# Nanobody substitutions against a RelE-family toxin

The target is a RelE-family toxin component of a toxin-antitoxin system from Nocardioidaceae.

Target sequence: MKTEPHISGSAQNDIAHALEWSFETFGAAAEARYAALVAAAIAHAAQGPDGLGFKKRAELPGDVLSWHLSQSIMHSAGGRVRKPRHVLICRWVGDQLQVARLLHEVQDPALNFDPTTDWA

Starting nanobody, numbered sequentially along the chain: QVQLQESGGGSVQAGGSLTLSCAASGYIAGLFSKGWFRQAPGKENEGVAAISGASGRTTYADSVKGRFTISRDNAKDTVYLRMNSLKPEDTAIYYCASSFALSLNSGSYDYWGQGTQVTVSS

The two are predicted to dock like this:
Amino acid sequence: MKTEPHISGSAQNDIAHALEWSFETFGAAAEARYAALVAAAIAHAAQGPDGLGFKKRAELPGDVLSWHLSQSIMHSAGGRVRKPRHVLICRWVGDQLQVARLLHEVQDPALNFDPTTDWA
Amino acid sequence: QVQLQESGGGSVQAGGSLTLSCAASGYIAGLFSKGWFRQAPGKENEGVAAISGASGRTTYADSVKGRFTISRDNAKDTVYLRMNSLKPEDTAIYYCASSFALSLNSGSYDYWGQGTQVTVSS
């Protein structure tokens, strides 16, 4: 079993906001499906650094990767999220996946990611 | 995956207060909603209070509104149930449970603790 992923404080806040919006817009069932998808995506991405869903983010400092939630819709338990819009901002430190942010796909990571604080 | 451990149960007199704790472990424990459920002898399991893991939204059974407060400490992955103005009818085994859904329906919960006894005497 690989080292459990680390989900930063910033990432936890991003997830909370996305789930709150899902609840307010579409109700509790949609919130639960999106929560299940986020969990499944983190687990799917954590299977290894050579996962096909990773995209290198050379414009960001460090060895930053992204993982769009759409890569994991078939890994989610329960009802399927039809068109997920969020991207995990990740890196590997040894055998541990670290998640810094969950950003909406239209957000520019260069403007919405702070490598000095978002990994903690 | 998610493991839950309750603590804080005990005996108090009517009108008293107790605070229950539910410590959760697992790498995404903070995403999971947590619920408190109770079962008195001869009664069905009933939902008491629940809190959304990510957003912090809360819901309460009508029988405890105004008396019980659910809260969480994200830094410790711990959820609390502060129980004030306790009544003998609050006597039960209290269980912590975890699910992605915010619900007072026990069928929505996949992970359960072992329970902690609360006894309220007259």

Every structure and outcome here is a prediction, and none rests on a binding measurement.

## Step 1: I28L/S99G

The binder's Ile28 in CDR1 becomes leucine, and Ser99 in CDR3 becomes glycine. Neither has assignable contacts, since the starting nanobody cannot be placed reliably on the target.

The pair is expected to help binding, and this variant becomes the incumbent. Leu28 lies against target Ile7 and Ala39, while Gly99 makes no consistent contact. Leucine may fit this nonpolar patch better than the β-branched isoleucine, but glycine could also contribute by freeing the CDR3 backbone.

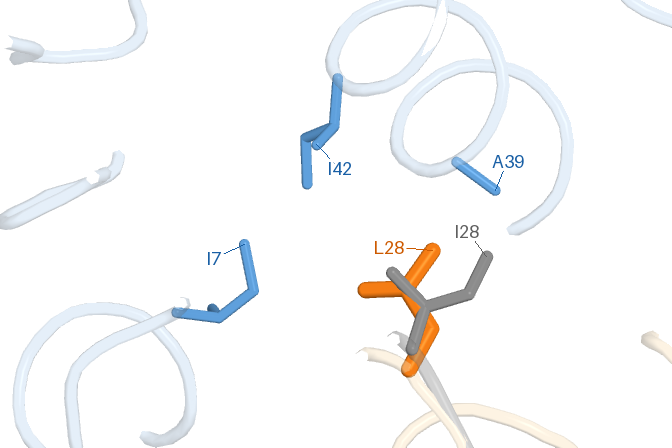
I28L is shown with target Ile7, Ala39 and Ile42, the old side chain in gray, the new one in orange and target residues in blue. The close-ups each come from a single predicted structure, whose polar contacts are dashed; a bond that most other predictions lack is treated as absent in the text.

## Step 2: S52R/A54L/S55T/A101E

In CDR2, Ser52 hydrogen-bonds to target Glu31, Ala54 rests on target Ala16 and Leu19, and Ser55 meets target Glu20. Ala101 in CDR3 just grazes target Ala32.

Predicted affinity is higher, and all four substitutions are carried forward. Arg52 forms a salt bridge with target Glu31, Leu54 covers target Ile15 and Ala16, Thr55 touches Ala16, and Glu101 settles against Ala32. CDR1 shifts too: Leu31 reaches target Ala39 but leaves Ile15, Leu28 leaves Ile7, and Tyr27 loses a backbone hydrogen bond to Glu4. Charge pairing and fuller helix coverage plausibly outweigh these losses, though this step cannot apportion the credit.

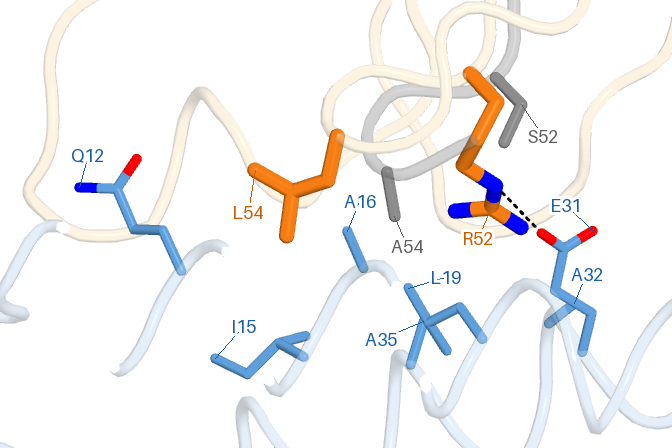
A54L and S52R appear with target Gln12, Ile15, Ala16, Leu19, Glu31, Ala32 and Ala35.

## Step 3: R52S

The binder's Arg52, which lies along target Glu31 and pairs with its charge, reverts to serine.

This is predicted to weaken binding greatly, so arginine stays. The variant has no dependable docked position. Serine sufficed for a hydrogen bond earlier, but in the present background the interface appears to rely on arginine's reach and positive charge.

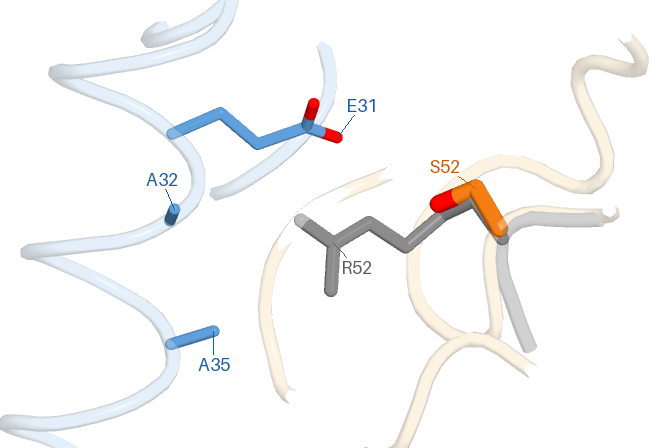
R52S is laid onto the earlier design's pose, beside target Glu31, Ala32 and Ala35.

## Step 4: Y27W

Tyr27 in CDR1 contacts the target's loop residues Glu4 and Pro5 and its helical Ile42. Tryptophan takes its place.

Predicted affinity is about the same, and the incumbent keeps tyrosine. Trp27 retains those partners, adds target Ile7, Ala39 and Ala43, and forms a backbone hydrogen bond with Glu4. The binder's Leu31 also regains target Ile15. There is evidently room for a larger ring, but the contacts do not explain why it brings no gain.

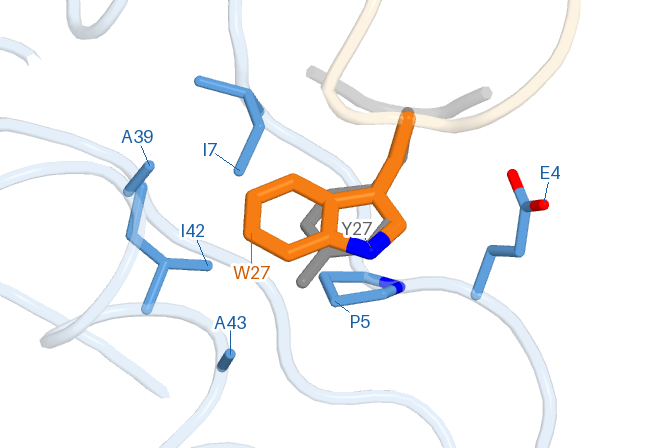
Y27W is drawn among target Glu4, Pro5, Ile7, Ala39, Ile42 and Ala43.

## Step 5: L31I/R57L

Leu31 in CDR1 sits on target Ala35 and Ala39. Arg57 in CDR2 leans on target Phe23 and forms a salt bridge with Glu31.

The variant comes out far behind in the prediction and is dropped. No convincing complex emerges. Isoleucine moves a branch next to the backbone, which may spoil the fit against the helix, while leucine at 57 gives up a charge pair. Either could be responsible.

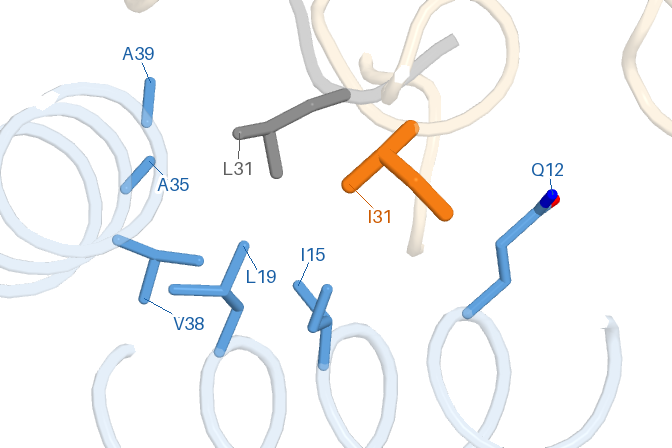
L31I is shown near target Gln12, Ile15, Leu19, Ala35, Val38 and Ala39.

## Step 6: Y27F/T55A

The binder's Tyr27, against target Glu4, Pro5 and Ile42, loses its hydroxyl. Thr55, against target Ala16, shrinks to alanine.

These substitutions are expected to hurt binding, and the incumbent stands. Phe27 keeps tyrosine's partners and adds a backbone hydrogen bond to target Glu4, whereas Ala55 leaves Ala16 and only brushes Glu20. Target Ile15 passes from the binder's Leu54 to its Leu31. Thinner CDR2 packing is a plausible cause, although a role for the missing hydroxyl cannot be excluded.

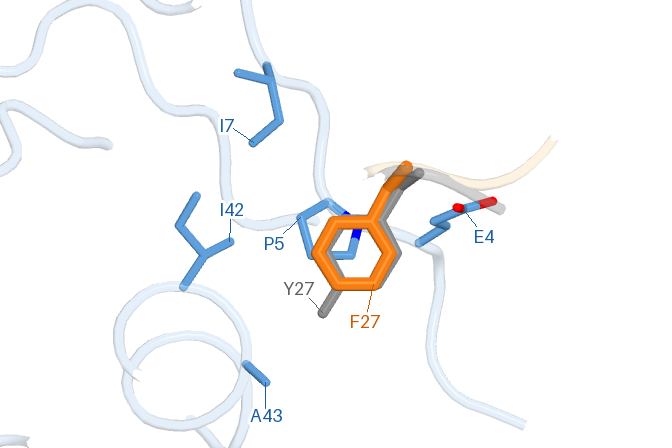
Y27F appears with target Glu4, Pro5, Ile7, Ile42 and Ala43.

## Step 7: L31V

The binder's Leu31, resting on target Ala35 and Ala39, is shortened to valine.

Predicted affinity is much lower, and leucine is retained. The nanobody again lacks a reliable placement, this time through a single substitution. Being nonpolar is apparently not enough here. Valine shares β-branching with the isoleucine of step 5, which suggests that the site needs leucine's shape, with its bulk farther from the backbone.

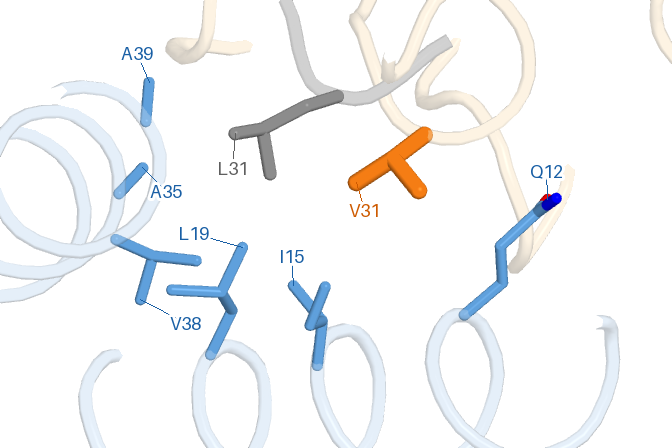
L31V is drawn with target Gln12, Ile15, Leu19, Ala35, Val38 and Ala39.

## Step 8: G26E/Y27R/L28V/E101D

In CDR1, Gly26 skims target Glu4, Tyr27 touches Glu4, Pro5 and Ile42, and Leu28 touches Ala39. In CDR3, Glu101 lies on target Ala32.

The set is predicted to weaken binding sharply and is not kept. With no trustworthy pose, explanations are tentative. Glu26 may repel target Glu4, Arg27 puts a charge where a ring covered nonpolar residues, and Val28 and Asp101 both shorten contacting side chains.

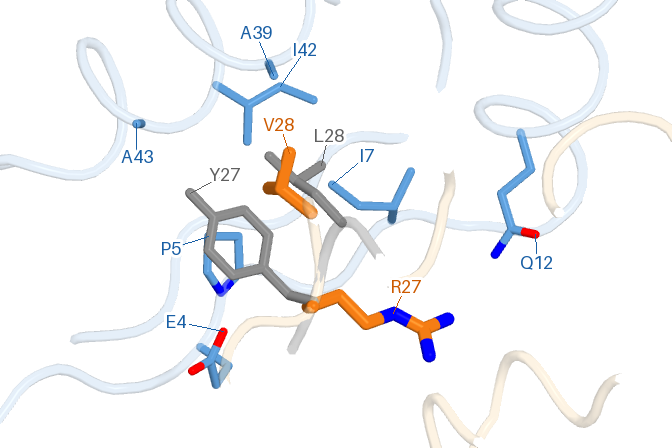
Y27R and L28V are shown with target Glu4, Pro5, Ile7, Gln12, Ala39, Ile42 and Ala43.

## Step 9: G30I

Gly30 in CDR1, which has no lasting contact with the target, becomes isoleucine.

This variant comes out far ahead in the prediction and takes over as the incumbent. Ile30 itself only grazes target Ile7 and Gln12, but its neighbors engage more fully: Leu28 gains target Ile42, and Leu31 gains Ile15 and Val38. Tyr27 lets go of target Ile42, and Arg57 loses its salt bridge with Glu31. The benefit is probably indirect, with a less flexible residue holding CDR1 in a shape that seats both leucines.

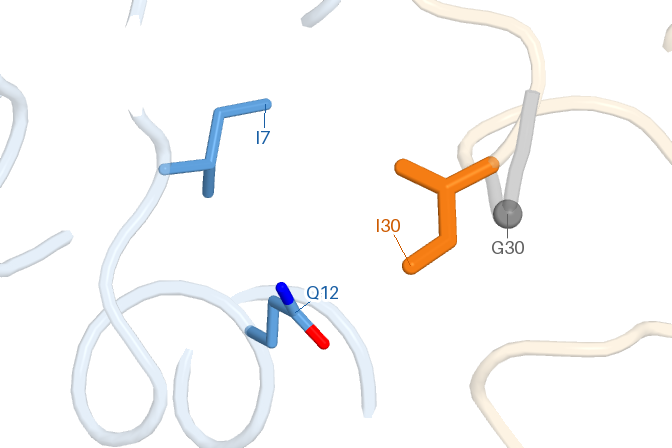
G30I appears beside target Ile7 and Gln12.

## Step 10: L28D/L31V/L54V/T55V

In CDR1, Leu28 covers target Ala39 and Ile42, and Leu31 covers Ile15, Val38 and Ala39. In CDR2, Leu54 meets target Gln12, Ile15 and Ala16, and Thr55 meets Ala16 and Glu20.

Together the substitutions are expected to hurt binding badly, so the incumbent is unchanged. The docking becomes uncertain. L31V did this alone in step 7 and may be sufficient here. Aspartate at 28 also brings a charge to a nonpolar patch, but its effect cannot be separated from those of the valines.

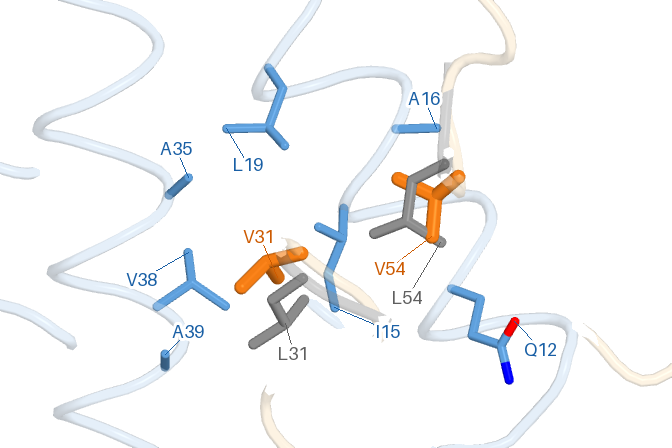
L31V and L54V are drawn with target Gln12, Ile15, Ala16, Leu19, Ala35, Val38 and Ala39.

## Step 11: F100Y

Phe100 in CDR3 spreads across target Ala32, Ala35, Ala36 and Ala39. Tyrosine adds a hydroxyl to this ring.

The prediction puts the variant roughly level with the incumbent, and phenylalanine stays. Tyr100 touches the same alanines. Their small side chains likely offer a flat, nonpolar surface that suits either ring, with no side-chain partner for a hydroxyl.

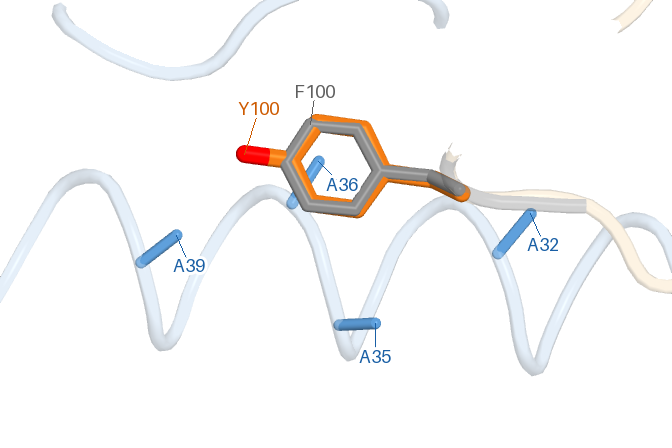
F100Y is shown against target Ala32, Ala35, Ala36 and Ala39.

## Step 12: A29V/F32R/G53M

Ala29 and Phe32 in CDR1 and Gly53 in CDR2 are replaced. None is in regular contact with the target.

The combination is predicted to strengthen binding and becomes the incumbent. The new side chains make no persistent contact either, yet the binder's Leu28 gains target Pro5, Leu31 gains Ile7, and Leu102 gains Phe23. A change in loop shape may be responsible, but the contacts do not reveal which substitution matters.

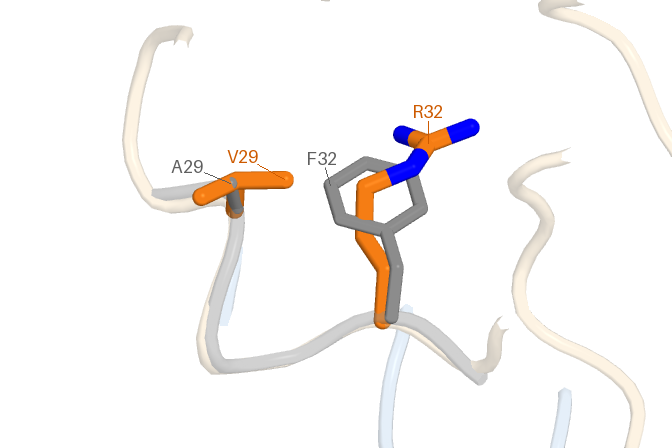
A29V and F32R are shown, with no target residue close enough to be drawn.

## Step 13: L31Q/E101D

The binder's Leu31 now nestles among target Ile7, Ile15, Val38 and Ala39, while Glu101 lies on target Ala28 and Ala32.

Predicted affinity is far lower, and both substitutions are discarded. Gln31 keeps only target Ala39, and Asp101 only Ala32. The loss spreads along CDR1, with Tyr27 leaving target Ala43 and Leu28 leaving Ala39 and Ile42. A polar amide probably fits poorly in the hydrophobic site and unseats the loop, though the shorter aspartate may share the blame.

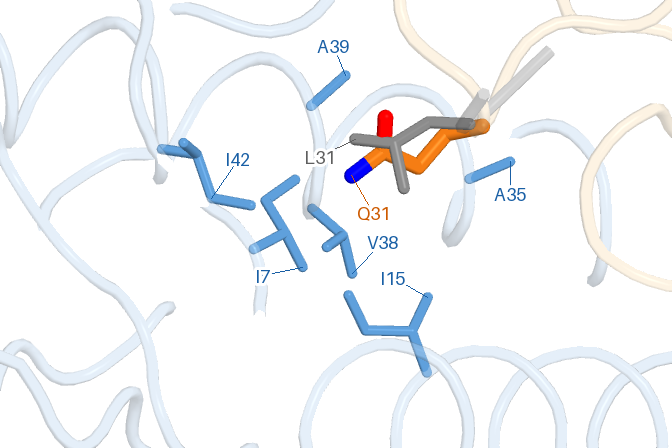
L31Q appears with target Ile7, Ile15, Ala35, Val38, Ala39 and Ile42.

## Step 14: L28I/R57S/F100L/E101W

The binder's Leu28 contacts target Pro5, Ala39 and Ile42 and makes a backbone hydrogen bond with Glu4. Arg57 now forms salt bridges with target Glu20 and Glu24 and leans on Phe23. Phe100 covers the target's alanine patch, and Glu101 touches target Ala28 and Ala32.

The variant falls far behind in the prediction and is set aside. It yields no credible bound arrangement. Lost charge pairs, a missing ring at 100, added bulk at 101 and altered branching at 28 are all possible causes.

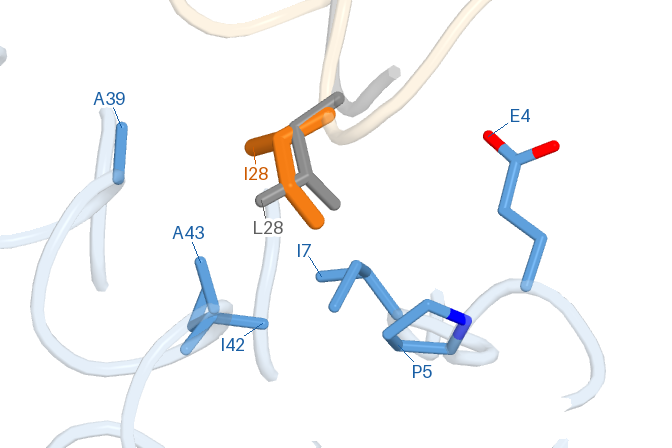
L28I is drawn with target Glu4, Pro5, Ile7, Ala39, Ile42 and Ala43.

## Step 15: L102P

Leu102 in CDR3, which touches target Phe23, becomes proline.

Binding is expected to change little, and leucine remains. Pro102 leaves target Phe23 and only skims Glu31. The binder's Arg57 trades target Glu20 for Glu31 as a salt-bridge partner, while Leu28 loses target Ala39 and Leu31 loses Val38. Why these losses cost so little is unclear, but leucine at 102 seems dispensable.

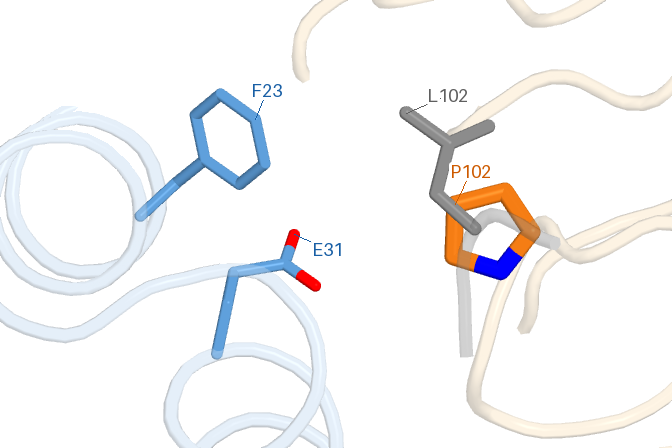
L102P is shown beside target Phe23 and Glu31.

## The final design and what the target favors

The best design is the incumbent from step 12. It has a confidently modelled interface and comes out far ahead of the starting nanobody in the prediction.

Final sequence: QVQLQESGGGSVQAGGSLTLSCAASGYLVILRSKGWFRQAPGKENEGVAAIRMLTGRTTYADSVKGRFTISRDNAKDTVYLRMNSLKPEDTAIYYCASGFELSLNSGSYDYWGQGTQVTVSS

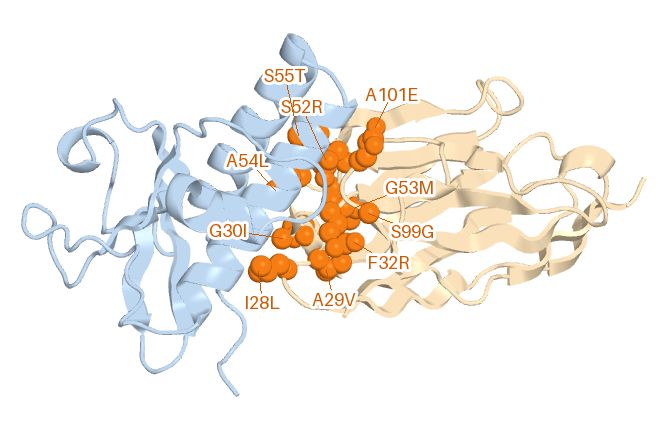
The whole final complex is shown with the target in pale blue, the binder in pale orange and side chains that differ from the start as orange spheres.

The predictions favor a binder that covers the target's nonpolar helical surface and pairs arginines with the nearby glutamates. Single substitutions give the firmest support to three binder residues: Leu31, among target Ile7, Ile15, Val38 and Ala39; Arg52, paired with target Glu31; and Ile30, which appears to work by shaping CDR1.

Aromatic rings suit binder position 27, near target Glu4 and Pro5, and position 100, over the target's alanines, with no predicted gain from tryptophan at the first or tyrosine at the second. The modelled interface also rests on Leu28 against target Ala39 and Ile42, Leu54 and Thr55 along the target helix from Gln12 to Glu20, Arg57 at target Glu20 and Glu24, and Glu101 on target Ala28 and Ala32. These were changed only in combination, so their individual importance is less certain.

The predictions argue against valine at binder position 31 and serine at 52. More tentatively, they disfavor isoleucine or a polar residue at 31, charges on CDR1's nonpolar contact face, and loss of the positive charge at 57. Extra contacts alone do not ensure higher predicted affinity, while loop residues that hardly touch the target can raise it.